# Fitting a minibinder to a transcriptional regulator

The site on this transcriptional regulator posed a problem of mixed chemistry: prolines, a leucine and a tryptophan offered nonpolar surface, but lay among charged side chains of both signs. A binder had to cover the former while accommodating the latter.

Target sequence: MSAVDELFVAFRDYLLSRSDPTLQHFIQGFAWSMTERVLAPHDLPVLAYLGALDRPGNGAEGALFERLTNAADMLHWAQTYSITDFGGDFLQRYGWVELFGTRGHFASEEMAGGFLLLGPKVHYPDHHHTAEEIYIPLIDGSLWSKDGQPFLPRWSGEIIHHPSNIRHAMRTEDEPLVALYLWRGGPLAQKSIISGSMQ

Starting design, a 75-residue minibinder: MNDYSEDNIRVIGAPEDERQNLTIRIYREEDDKLIGKFKHQNITLDQVRARALVILKALADAPDVFYAVIEPSKR

The binder met the site with its first helix and third strand. All structures and outcomes here were computed by a predictive model, and binding was never measured. Each variant was compared with the parent sequence, meaning the best design up to that point.

## The helix and the neighboring strand

The binder's helical Arg51, which lay against the target's Trp155, was mutated in R51I. Computed binding went down sharply. The model could not settle on a bound arrangement, suggesting that a short, branched hydrocarbon could not replace arginine's long, charged side chain beside the indole ring.

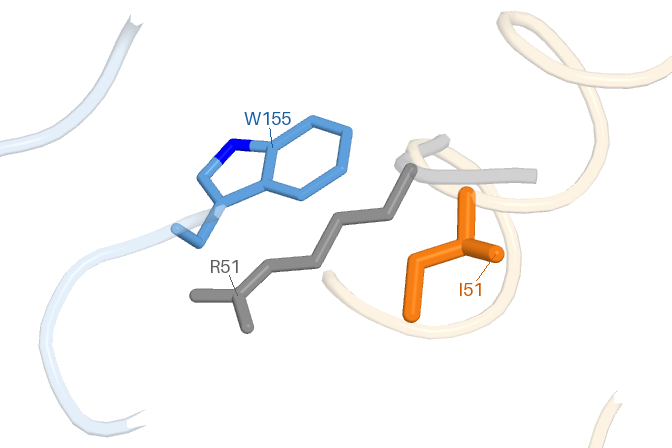
R51I overlaid on the parent's pose, with the old side chain in gray, the new one in orange and the target's Trp155 in blue. Throughout, dashed lines are the polar contacts of just the one model drawn; the text follows the consensus of the predictions, so the two can differ.

R51A cut the same Trp155 partner back to a methyl group. This variant was a far poorer predicted binder, also without a reliable placement. Alanine presumably lacked the reach to cover the ring.

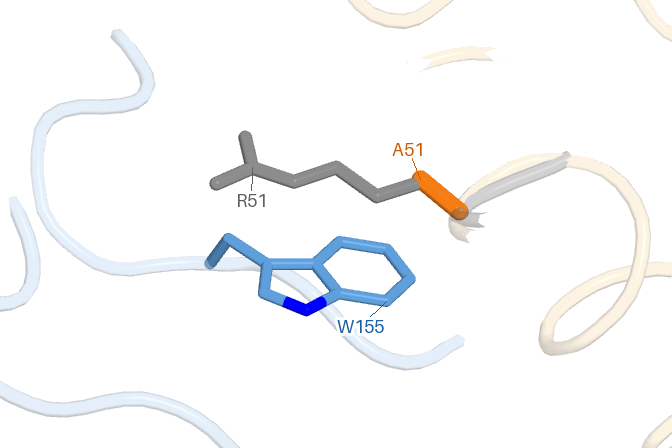
R51A overlaid on the parent's pose, beside target Trp155.

On the strand, F38Y and Q41K came together. Binder Phe38 had rested on target Leu152 and Arg154, while Gln41 hydrogen-bonded to target Arg18. The pair was predicted to weaken binding. Tyr38 kept Arg154 but lost Leu152, and Lys41 formed a salt bridge with target Glu61 while pressing against the like-charged Arg18. Either mutation could have been responsible.

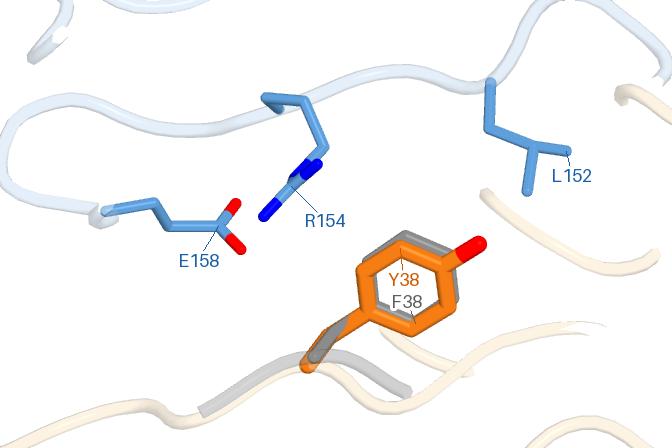
F38Y with target Leu152, Arg154 and Glu158.

R51V and L59T altered two helix residues, the arginine on target Trp155 and a leucine on target Pro150 and Leu152. Together they were expected to reduce affinity greatly, and no dependable complex emerged. Both introduced short, beta-branched side chains that suit helices poorly, but their effects could not be separated.

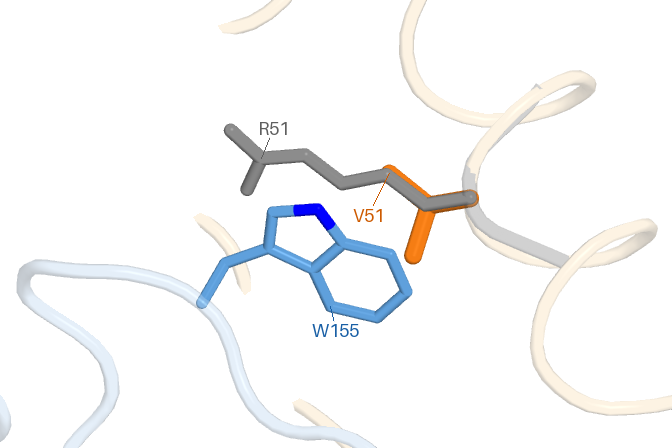
R51V overlaid on the parent's pose, near target Trp155.

Q41R replaced the glutamine that hydrogen-bonded to target Arg18. It was predicted to strengthen binding and entered the parent sequence. Arg41 formed a salt bridge with target Glu61 and lay against Arg18, while binder His40 gained contact with Trp155. Arginines can stack despite their shared charge, and the nearby glutamate may have offset the repulsion.

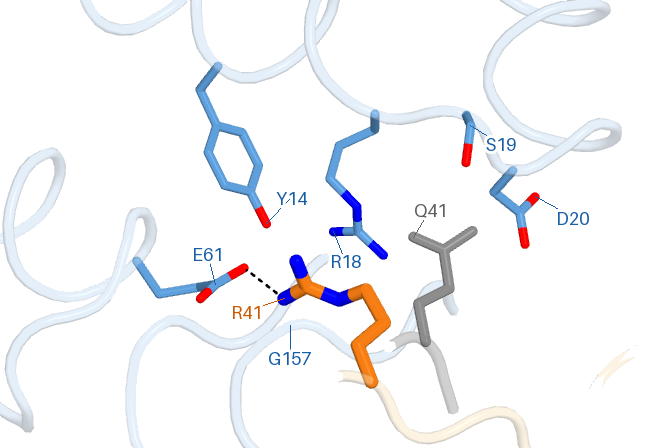
Q41R among target Tyr14, Arg18, Ser19, Asp20, Glu61 and Gly157.

## Around the target's Trp155

Binder Ile55 nestled against target Pro153 and Trp155, and I55L exchanged it for its isomer. Computed binding fell steeply, and the binder's position became uncertain. With size and hydrophobicity preserved, side-chain shape was the likely cause.

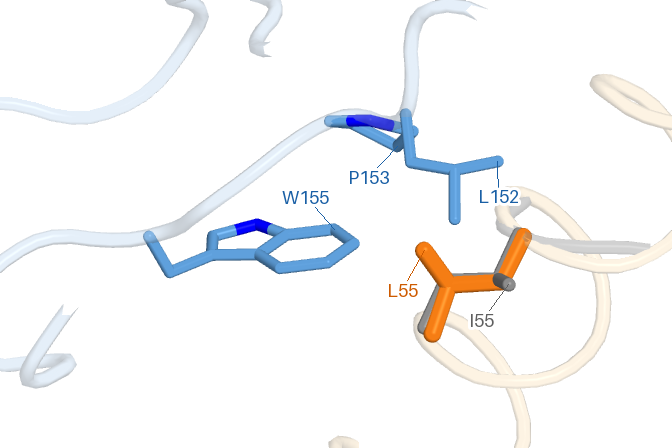
I55L overlaid on the parent's pose, with target Leu152, Pro153 and Trp155.

R51I was then tested in the Arg41 parent, where Arg51 still touched target Trp155. The result was a much poorer predicted binder with no trustworthy docking geometry. The strand's salt bridge apparently could not compensate for losing this arginine.

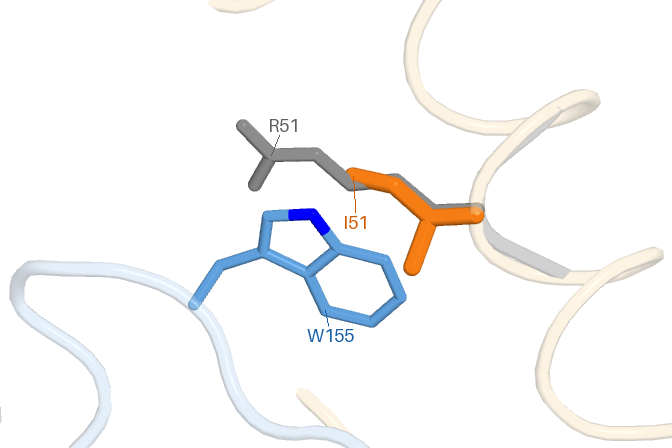
R51I overlaid on the Arg41 parent's pose, beside target Trp155.

I55Y put an aromatic ring where isoleucine had met target Pro153 and Trp155. A large loss of affinity was predicted. Yet Tyr55 retained both partners and added a hydrogen bond to target Glu158, so the contacts did not explain the loss. As with leucine, the shape may have fitted less well.

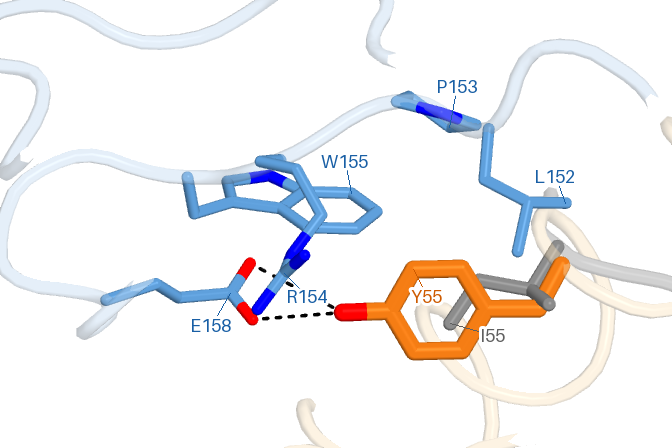
I55Y with target Leu152, Pro153, Arg154, Trp155 and Glu158.

R41E and R51P jointly replaced the binder arginines that engaged target Arg18 and Glu61, and Trp155, respectively. Computed binding dropped heavily, leaving no well-defined complex. Proline tends to disrupt helices and every earlier replacement of Arg51 had fared badly, making R51P a plausible, though not isolated, cause.

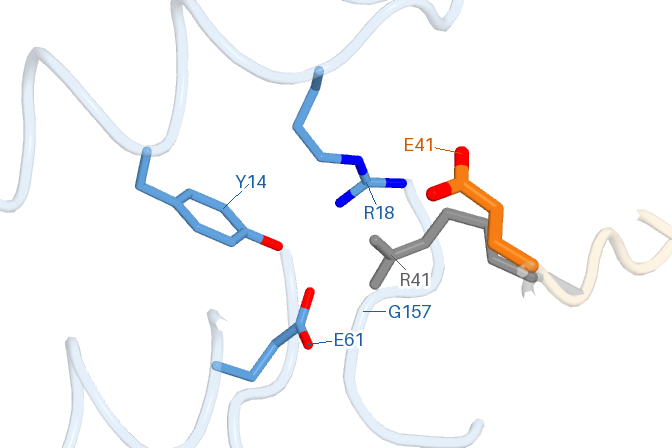
R41E overlaid on the parent's pose, with target Tyr14, Arg18, Glu61 and Gly157.

## Along the third strand

I35L and H40F were introduced together. In this parent, binder Ile35 had no persistent target contact, and His40 touched target Trp155 and Glu158. The combination was expected to enhance affinity, and both mutations were carried forward. Leu35 reached target Gln149, while Phe40 kept the histidine's partners. The added contact or the more hydrophobic ring beside tryptophan could have helped.

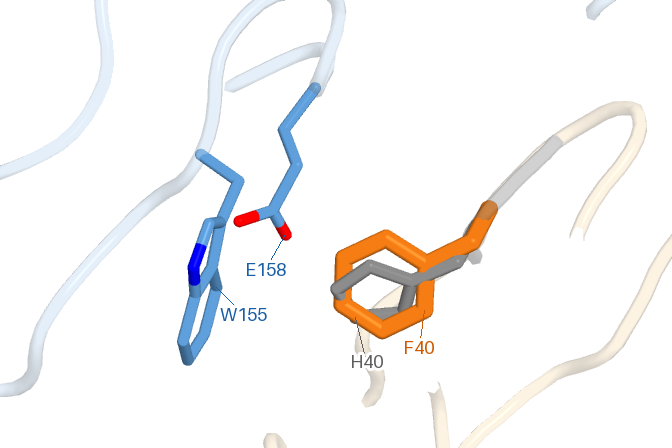
H40F against target Trp155 and Glu158.

R41E, now alone, reversed the charge of the residue lying on target Arg18 and paired with Glu61. Predicted binding was essentially unchanged, and the parent kept Arg41. Glu41 formed a salt bridge with Arg18 but approached the negative target Asp20, while binder Ile55 shifted from Pro153 to Leu152. Either charge seemed to find both an attraction and a repulsion here.

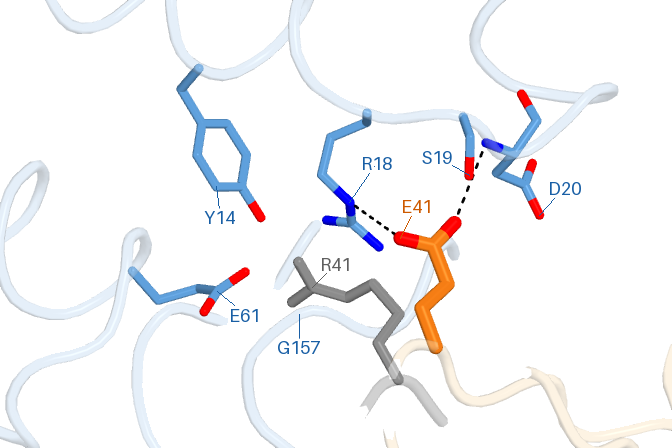
R41E among target Tyr14, Arg18, Ser19, Asp20, Glu61 and Gly157.

## The patch at Pro150 and Leu152

L59A shortened the binder leucine that covered target Pro150 and Leu152. This was predicted to weaken binding severely, and the model found no convincing way to seat the binder. A methyl group probably left too much nonpolar surface uncovered.

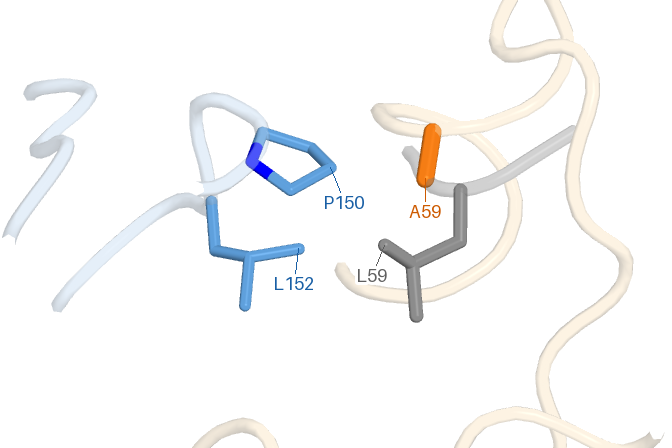
L59A near target Pro150 and Leu152.

L59V trimmed the same leucine less drastically. Computed binding stayed about level, and Leu59 was retained. Val59 lost Leu152 but still touched Pro150, suggesting that moderate hydrophobic bulk sufficed.

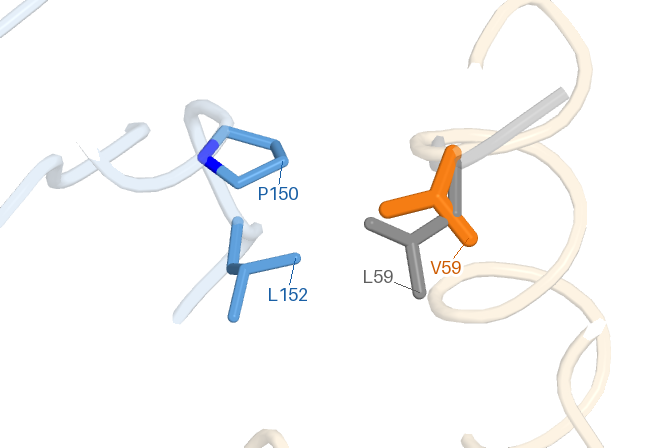
L59V near target Pro150 and Leu152.

## The strand beside Arg154 and Glu158

F38H replaced the binder phenyl ring resting on target Leu152 and Arg154. The variant was a better predicted binder and became the parent sequence. His38 kept both contacts and hydrogen-bonded to target Arg154 and Glu158. Binder Leu35 also gained contact with Leu152, and Ala58 with Pro153. Histidine's compact ring, able to donate and accept hydrogen bonds, probably suited these charged neighbors better than phenylalanine or the longer tyrosine.

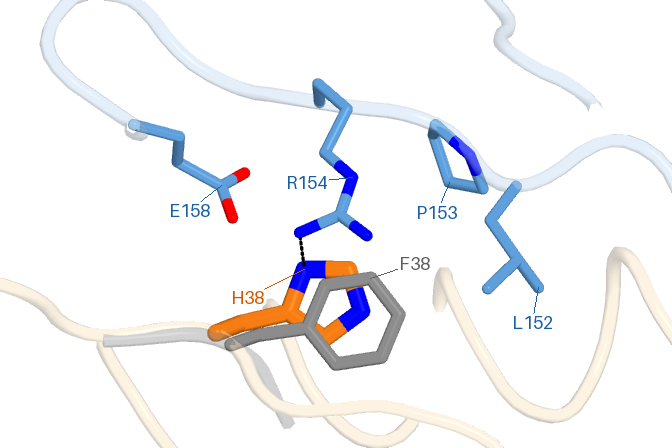
F38H with target Leu152, Pro153, Arg154 and Glu158.

H38F and R41Q restored two starting residues, removing the histidine bonded to target Arg154 and Glu158 and the arginine paired with Glu61. Expected affinity declined markedly. Phe38 touched Leu152 and Arg154 without hydrogen bonds, and Gln41 bonded to target Ser19. Binder Leu35 lost Leu152, and Lys37 lost a backbone hydrogen bond to Arg154. The decline agreed with the separate predicted gains from His38 and Arg41.

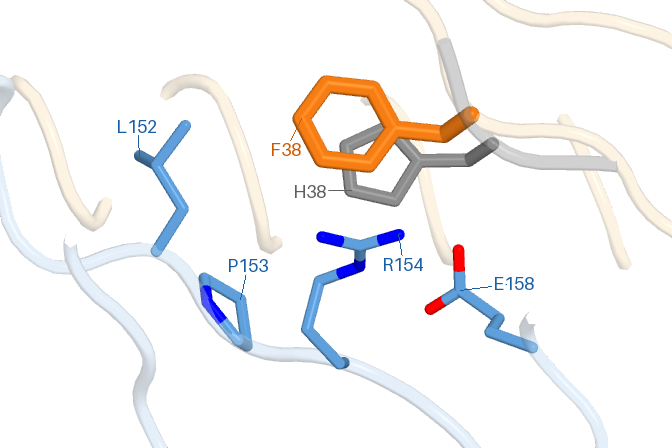
H38F with target Leu152, Pro153, Arg154 and Glu158.

E6P and G36S changed a loop residue and a strand residue of the binder, neither in regular contact with the target. Computed binding went up, and both were adopted. Pro6 made no lasting contact, Ser36 only grazed target Leu152 and Arg154, and the Leu35–Leu152 and Ala58–Pro153 contacts disappeared. These changes did not account for the gain, though either mutation might have stiffened the binder's backbone.

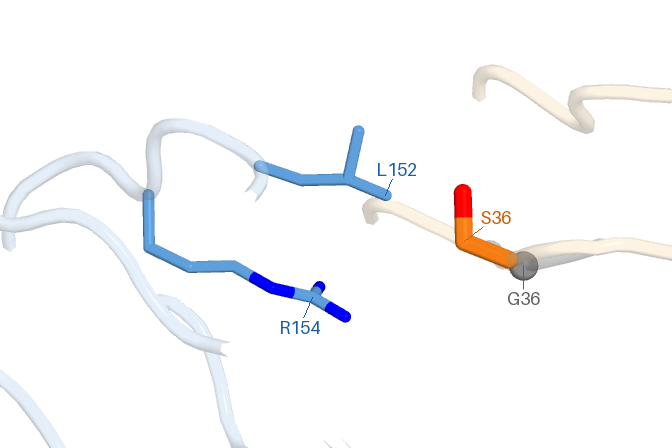
G36S beside target Leu152 and Arg154.

## What the target asks of a binder

The best design combined E6P, I35L, G36S, F38H, H40F and Q41R. It was a far better predicted binder than the starting design, with a confidently modelled interface.

Final sequence: MNDYSPDNIRVIGAPEDERQNLTIRIYREEDDKLLSKHKFRNITLDQVRARALVILKALADAPDVFYAVIEPSKR

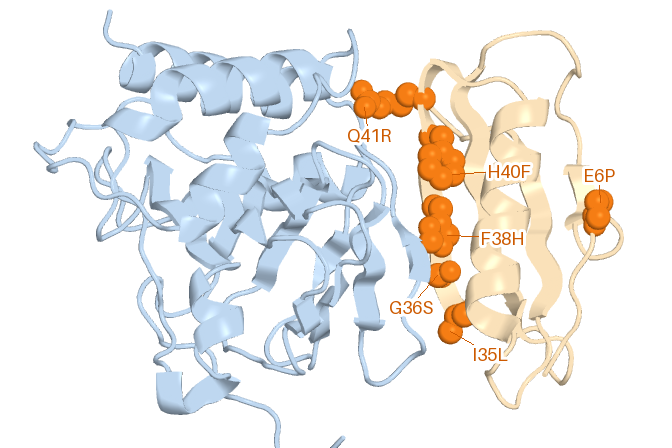
The whole final complex, with the target in pale blue, the binder in pale orange and side chains that differ from the start as orange spheres.

On the binder's helix, the predictions favored arginine at position 51 against target Trp155, and isoleucine at 55, alongside Val54, over Pro153 and Trp155. Position 59 called for a medium-sized hydrophobic side chain, leucine or valine, on Pro150.

On the strand, they favored histidine at 38, hydrogen-bonding to target Arg154 and Glu158, and a charged residue at 41, where arginine and glutamate performed alike. Leu35 with Phe40, and Pro6 with Ser36, were supported only as pairs. Binder Lys37's backbone bond to Arg154, Lys39's salt bridge with Asp20 and Arg75's contact with Pro21 completed the modelled interface, but those positions were never varied.

The predictions argued against shortening Arg51, swapping Ile55 for leucine or tyrosine, reducing Leu59 to alanine, or returning to phenylalanine at 38 and glutamine at 41.